# Substitutions in a minibinder against a Sphingomonas GAF domain-containing protein

A methionine on a target helix lies at the center of this site, a nonpolar side chain flanked by glutamines and charged residues. The target is a GAF domain-containing protein from Sphingomonas, possibly a single domain of it, and the binder is a helical design of 94 residues. None of these binders has been made or assayed, so all structures and binding effects are predictions.

Target sequence: MLDARADPVLVDLVDQARRKFGTGMAAVSVLSRDWEYLIAAAGVTSRTYSRRMSLCGHAIMTPRAVFCVEDARADPRFADNPVLIDGGQVRFYAGAPLVDADTLPLGTFCVFDRIPRNDFGAYERMQLQQMSEAVMIRLAERRQALS

Starting binder sequence: SKKLKEKLLIINYILQILDKYDQGVNADIVVRKVDRYYENLLEAISGIKNGEEWKKELIEIFDNPDLSSEEKIKKLKKLFKKVKKEIEKELKEQ

Co-folded model of the target and the binder:
């Protein structure tokens, strides 16, 4: 019952991305100043992470691109500070920034894995960006429903 | 090759977005949607004949503050039709 507050449309989009790209994990993440929250996720049990140790924090700095790390163990940005999820190192990450009308990105729509991937090229990145637009539409609907 | 076919799929999707203007979608919305794919487009144009010239043209269209969104759409359509033709030509020469 008890991700009952997770939005079922967002959960479905996360499940679709995980299946489409064949990754172990996927999520909609949002950022505050200090924290990352996975407001919908598949393949992950913990939902709150420090922003300092966040791949999502890197992804939002490039709002016109999907941030993609083929292997975090081989990436100088992360080699000395591995990102751990449920006790396992994240090796592959692709995050599409959640962009709303030229404002700062709210977070990311992402897929990630404990194995490296070198098959996430321009077309796969475009597909993830397309799905992130559906995530943004749903987030906008939720905000309207709350007002 | 597979890479050229993927470039063609990217360009075709962007032309579909641009065509939404002709279907009544607000020009600013259309341009912002294309802008989300800016880096994908630079990558898709890379490695084809005239690709470096066309990348410069893409940058100039997006960075020109004097162009309206309607003008950007017209210029982007013209540009990506040329890119599409070149990719199709290179696919046939395989």
């Amino acid at each position: 019952m008890l991700d009952a507050r997770a939005d079922p449309v967002l959960v479905d989009l996360v499940d679709q991305a995980r299946r489409k790209f064949g990754t172990g994990m996927a999520a909609v993440s949002v950022l505050s100043r200090d924290w990352e929250y996975l407001i919908a996720a598949a393949g992950v049990t913990s939902r709150t992470y420090s922003r300092r140790m966040s791949l999502c924090g890197h992804a939002i700095m490039t709002p016109r691109a999907v941030f993609c790390v083929e292997d975090a163990r081989a990436d100088p940005r992360f080699a000395d500070n591995p990102v751990l999820i449920d006790g396992g190192q994240v090796r592959f990450y692709a995050g599409a920034p959640l962009v709303d009308a030229d404002t700062l990105p709210l977070g990311t729509f992402c897929v990630f894995d404990r194995i490296p991937r070198n098959d996430f090229g321009a077309y796969e990145r475009m597909q993830l960006q397309q799905m992130s637009e559906a995530v943004m539409i749903r987030l906008a609907e939720r905000r309207q429903a709350l007002s | 090759s597979k890479k050229l076919k993927e470039k063609l799929l990217i360009i075709n999707y962007i032309l579909q977005i641009l065509d939404k203007y002709d279907q009544g979608v607000n020009a600013d919305i259309v341009v912002r949607k294309v802008d989300r794919y800016y880096e994908n487009l630079l990558e898709a144009i890379s490695g084809i004949k005239n690709g470096e010239e066309w990348k410069k043209e893409l940058i100039e269209i997006f960075d020109n503050p004097d162009l309206s969104s309607e003008e950007k759409i017209k210029k982007l359509k013209k540009l990506f039709k040329k890119v599409k033709k070149e990719i199709e030509k290179e696919l046939k020469e395989q």

The methionine is M126, and its helix presents a face running from A122 to E133. Binder helix 1 lies against target A122, Y123, M126 and Q130. Binder helix 2 runs along the same target helix and also reaches the target loop holding R64 and A65. Each step alters the incumbent, meaning the best design so far, and is compared with it.

## Step 1: R32->F

Binder R32, on helix 2, only grazes target A101 and D102. With phenylalanine here, the design is expected to be a stronger binder, and it becomes the incumbent.

F32 rests against the target loop at V99, D100 and A101, where a flat nonpolar ring probably fits better than a flexible, charged chain. Elsewhere, target E133 loses its salt bridge to binder K33 and gains a hydrogen bond from binder Y13.

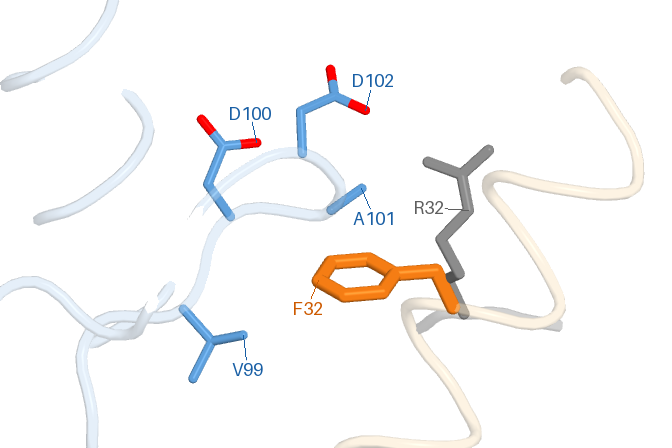
R32->F, with the old side chain in gray, the new one in orange, and target V99, D100, A101 and D102 in blue. Each close-up shows one of several predicted models, with close polar atoms joined by dashes; the text goes by what most predictions agree on, which may be fewer bonds.

## Step 2: N40->M

In the incumbent, N40 on helix 2 hydrogen bonds to the backbone of target A122. The change to methionine is computed to be favorable and is carried forward.

M40 settles among target A122, R125, M126 and Q129. Covering this stretch of helix with a pliable hydrophobic chain seems to outweigh losing the asparagine's hydrogen bond and the one between binder Y13 and target E133.

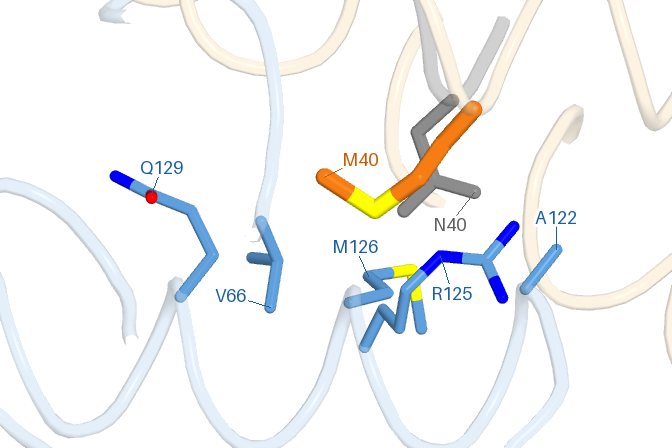
N40->M with target V66, A122, R125, M126 and Q129.

## Step 3: Y13->N

The ring of Y13, on binder helix 1, lies against target M126 and Q130. Asparagine is disfavored by the calculation, so tyrosine stays.

N13 still touches M126 and forms a hydrogen bond to Q130. That bond apparently does not make up for the broad nonpolar surface of the ring.

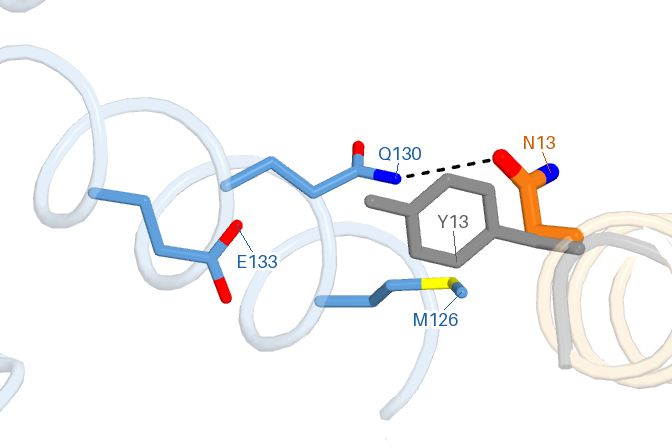
Y13->N with target M126, Q130 and E133.

## Step 4: Q23->K

Binder Q23, on helix 1, has no lasting contact with the target. Lysine is predicted to be tolerated but brings no clear gain, and the incumbent is unchanged. K23 does not engage the target either, which probably explains why the added charge matters little.

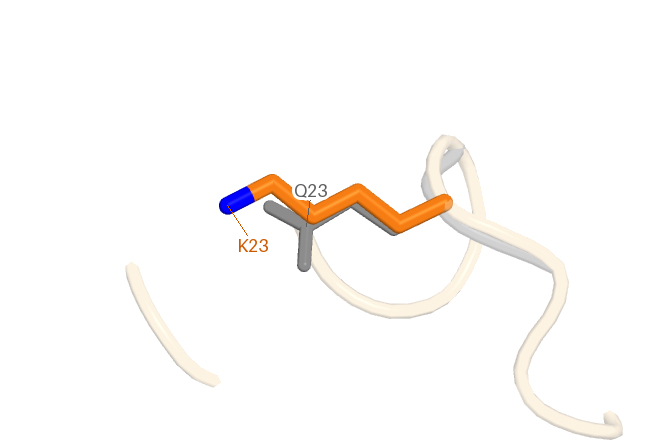
Q23->K, with no target residue near enough to draw.

## Step 5: Y13->N + E86->Q

This step again replaces binder Y13, which touches target M126 and Q130, and also neutralizes E86, a helix 4 residue outside the interface. The variant is expected to be a weaker binder and is dropped.

N13 makes the same contacts as in step 3, Q86 finds no partner on the target, and the backbone of binder R36 gains a hydrogen bond to target Q129. The missing ring is the likely cause, since Y13->N is unfavorable alone.

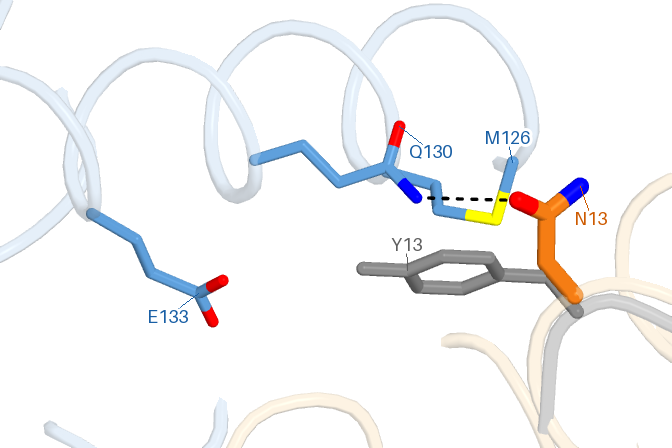
The Y13->N substitution of this pair, with target M126, Q130 and E133.

## Step 6: F32->Y

Binder F32 contacts target V99, D100 and A101, and tyrosine adds only a hydroxyl to it. The substitution is computed to be unfavorable, and F32 is retained.

Y32 keeps contact with A101 alone. The hydroxyl may be hard to accommodate, shifting the ring away from the rest of the loop.

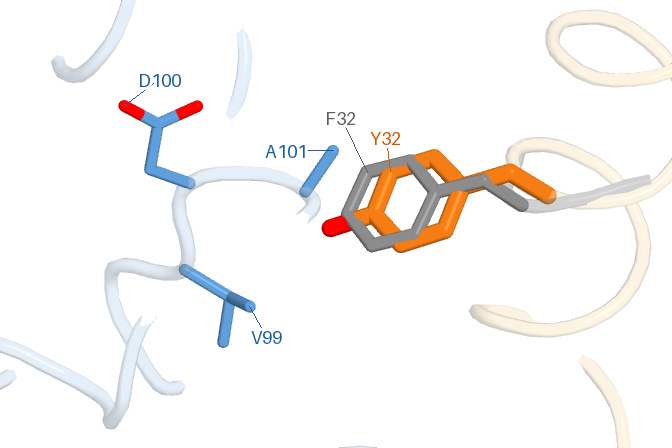
F32->Y beside target V99, D100 and A101.

## Step 7: R36->K + M40->E

Both positions are on binder helix 2. R36 hydrogen bonds to the target backbone at P63 and P97, touches target V99, and both touches and hydrogen bonds to target Q129. M40 lies among target A122, R125, M126 and Q129. The pair is predicted to be severely damaging and is discarded.

The variant cannot be placed reliably on the target, so its contacts are unknown. Lysine plausibly cannot reproduce arginine's spread of hydrogen bonds, and glutamate would put a charge against M126, but the two effects cannot be separated.

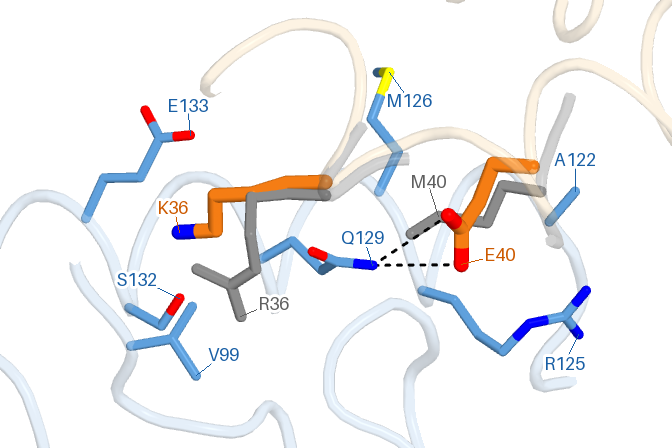
R36->K + M40->E with target V99, A122, R125, M126, Q129, S132 and E133.

## Step 8: I14->N + N26->S

Neither I14, on binder helix 1, nor N26, in the loop after it, is in steady contact with the target. Together the substitutions are predicted to be advantageous, and both enter the incumbent.

N14 and S26 also stay clear of the target. The contacts do not explain the gain, and neither substitution can be credited alone.

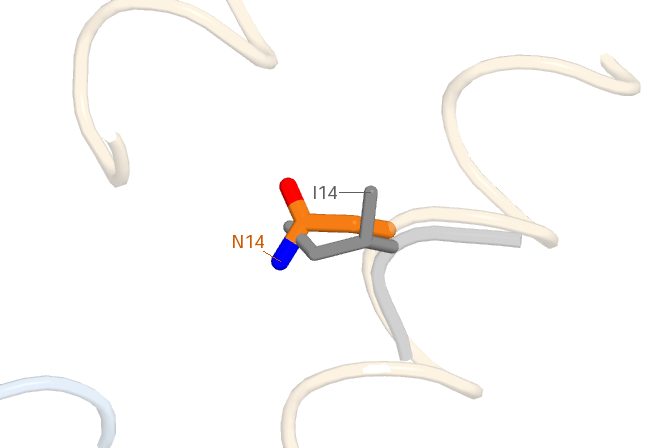
I14->N, with no target residue within drawing range.

## Step 9: Y13->F + Y38->F

Two binder tyrosines lose their hydroxyls: Y13, which meets target M126 and Q130, and Y38 on helix 2, which leans on target R64. The pair is computed to be about neutral, and the incumbent keeps its tyrosines.

Both phenylalanines preserve those contacts, and binder M40 now also reaches target A65. Taken with step 3, this suggests that the ring matters more than the hydroxyl at position 13.

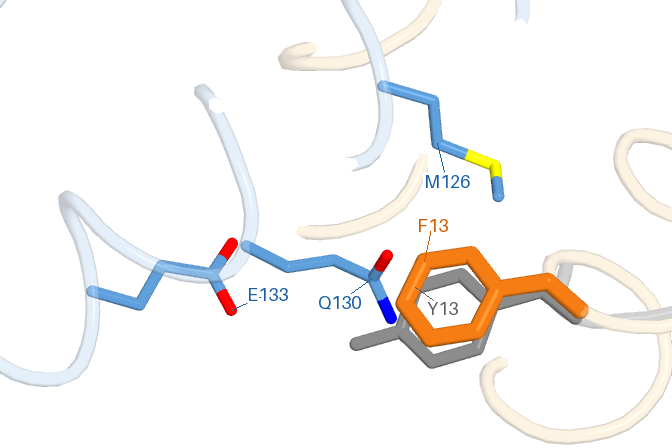
Y13->F with target M126, Q130 and E133.

## Step 10: E6->R

E6, on binder helix 1, touches target Y123 and sits near the like charge of target E124. With the charge reversed, the design is expected to be a much weaker binder, and it is set aside.

R6 keeps the Y123 contact and forms a salt bridge with E124, so the contacts do not account for the loss. A new charge pair in a model does not guarantee a better design.

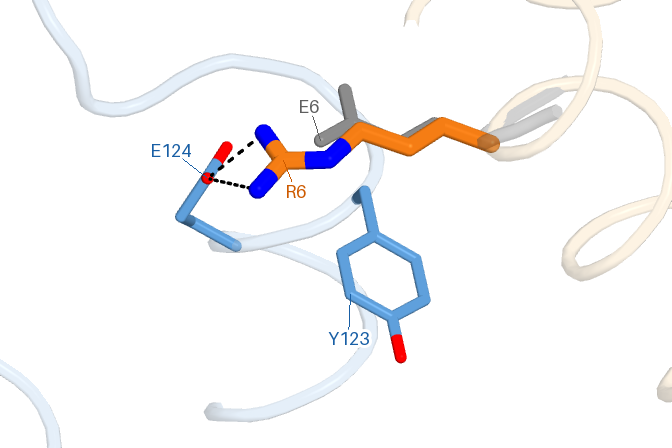
E6->R with target Y123 and E124.

## Step 11: E6->V

The same binder glutamate, next to target Y123 and E124, now becomes a small nonpolar residue. Valine is predicted to be tolerated, without a clear benefit, so E6 remains.

V6 touches target A122 and Y123, while binder I10 loses both, and other contacts shift around binder Y13, R36, Y37 and M40. These exchanges may cancel out. Neither substitution at position 6 suggests that repulsion from target E124 is a serious cost.

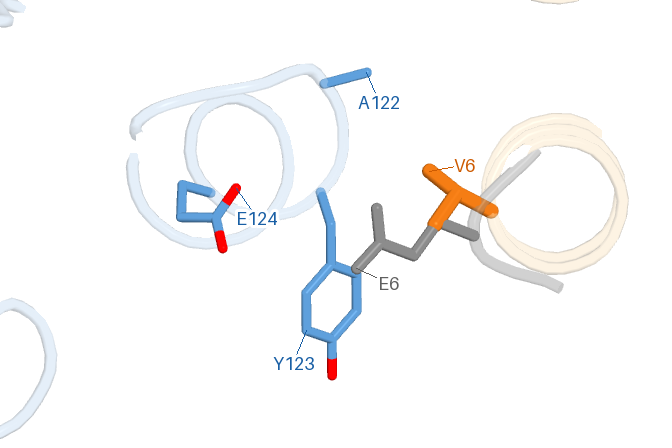
E6->V with target A122, Y123 and E124.

## Step 12: D35->E + E86->Q

D35, on binder helix 2, lies against target R64 and forms a salt bridge with it, whereas binder E86 is away from the interface. The pair is strongly favored by the calculation and gives the new incumbent.

E35 keeps both interactions with R64, and Q86 remains out of contact. Binder R36 loses its hydrogen bonds to target Q129 and the P97 backbone. The longer acid may meet R64 with better geometry, and E86->Q brings no evident rescue in step 5. Still, neither substitution is tried alone, so the gain belongs to the pair.

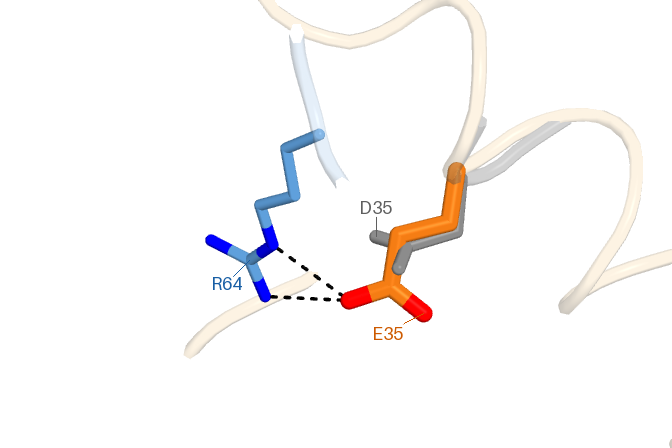
D35->E beside target R64.

## Step 13: E35->M

Methionine replaces binder E35, the salt bridge partner of target R64, with an uncharged chain of similar length. This is computed to be highly unfavorable, and E35 stays.

M35 still lies against R64 but cannot pair with its charge. Binder R36 gains hydrogen bonds to target P97 and Q129 without offsetting the loss, which points to the negative charge as the important feature at position 35.

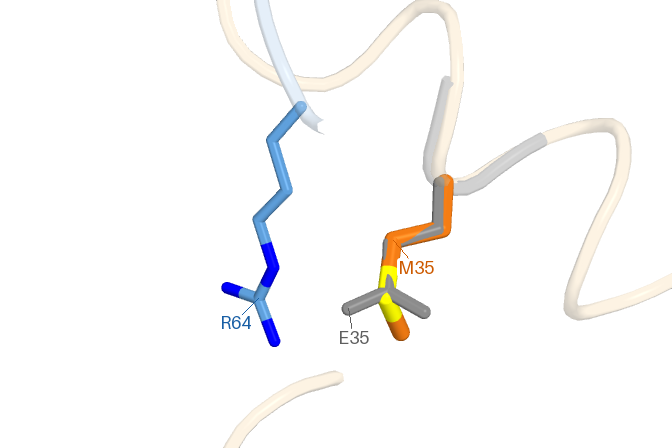
E35->M beside target R64.

## Step 14: F32->Y + E43->Q

Binder F32 covers the target loop from V99 to A101. E43, further along helix 2, touches target A122 and forms a salt bridge with target R125. Changing both is predicted to be very damaging, and neither substitution is kept.

Y32 touches A101 and hydrogen bonds to the V99 backbone, but loses the ring's wider contact with the loop. Q43 stays against A122 without the salt bridge, and binder R36 parts from target V99. The drop is larger than for F32->Y alone in step 6, hinting that the salt bridge contributes, although the incumbents differ.

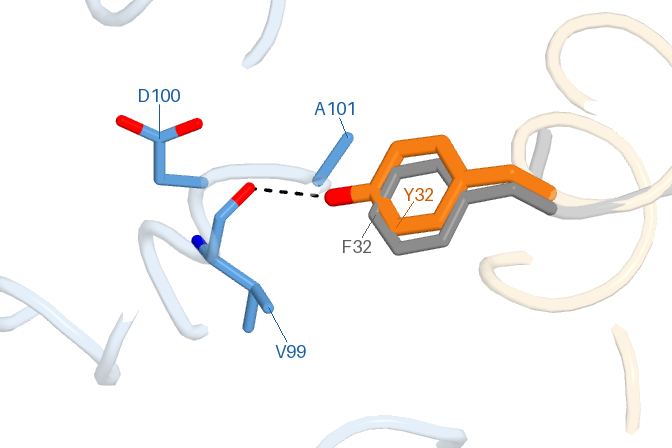
The F32->Y substitution of this pair, with target V99, D100 and A101.

## Step 15: L9->A + I10->W

On binder helix 1, L9 touches target Y123, and I10 fits against target A122, Y123 and M126. With the first shrunk and the second enlarged, the design is expected to be a far weaker binder, and the incumbent stands.

No dependable bound arrangement emerges. Alanine may leave Y123 uncovered and tryptophan may be too bulky for the space, but either or both could be responsible.

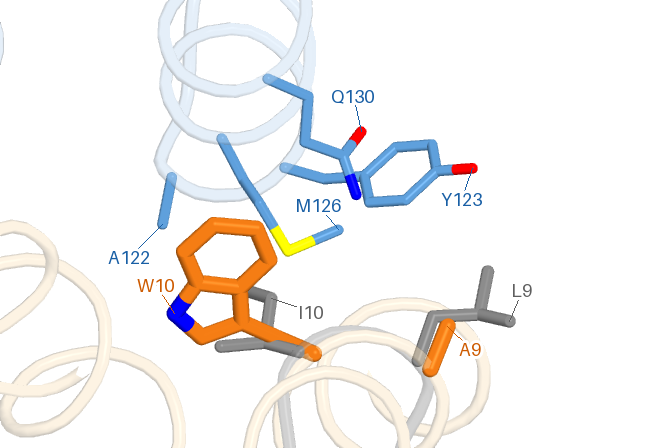
L9->A + I10->W laid onto the earlier design's pose, with target A122, Y123, M126 and Q130.

## The resulting design

The best design overall is the incumbent from step 12, carrying I14->N + N26->S + R32->F + D35->E + N40->M + E86->Q. It is expected to be a far stronger binder than the starting design, and its interface is modelled with confidence.

Final binder sequence: SKKLKEKLLIINYNLQILDKYDQGVSADIVVFKVERYYEMLLEAISGIKNGEEWKKELIEIFDNPDLSSEEKIKKLKKLFKKVKKQIEKELKEQ

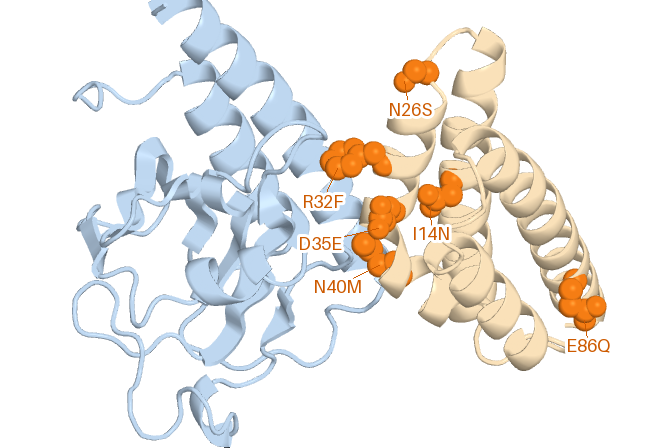
The whole final complex, with the target in pale blue, the binder in pale orange, and side chains that differ from the start as orange spheres.

## What this target wants from a binder

The predictions favor nonpolar cover over target M126 and its neighbors. Binder I10, Y13, Y37 and M40 surround the methionine, and L9 joins I10 against target Y123. Position 40 does better with methionine than asparagine, and position 13 appears to need an aromatic ring. Against the target loop from V99 to A101, binder position 32 does better with phenylalanine than with arginine or tyrosine.

Around this patch, the predictions favor acids facing the target's arginines: binder E35 for R64 and, less certainly, binder E43 for R125. Binder R36 spans the target's P63 backbone, V99 and Q129 and seems worth keeping, although it is never changed alone.

The substitutions to avoid, by the same calculations, are asparagine at binder position 13, tyrosine at 32, an uncharged chain such as methionine at 35, and arginine at 6, along with the pairs R36->K + M40->E and L9->A + I10->W.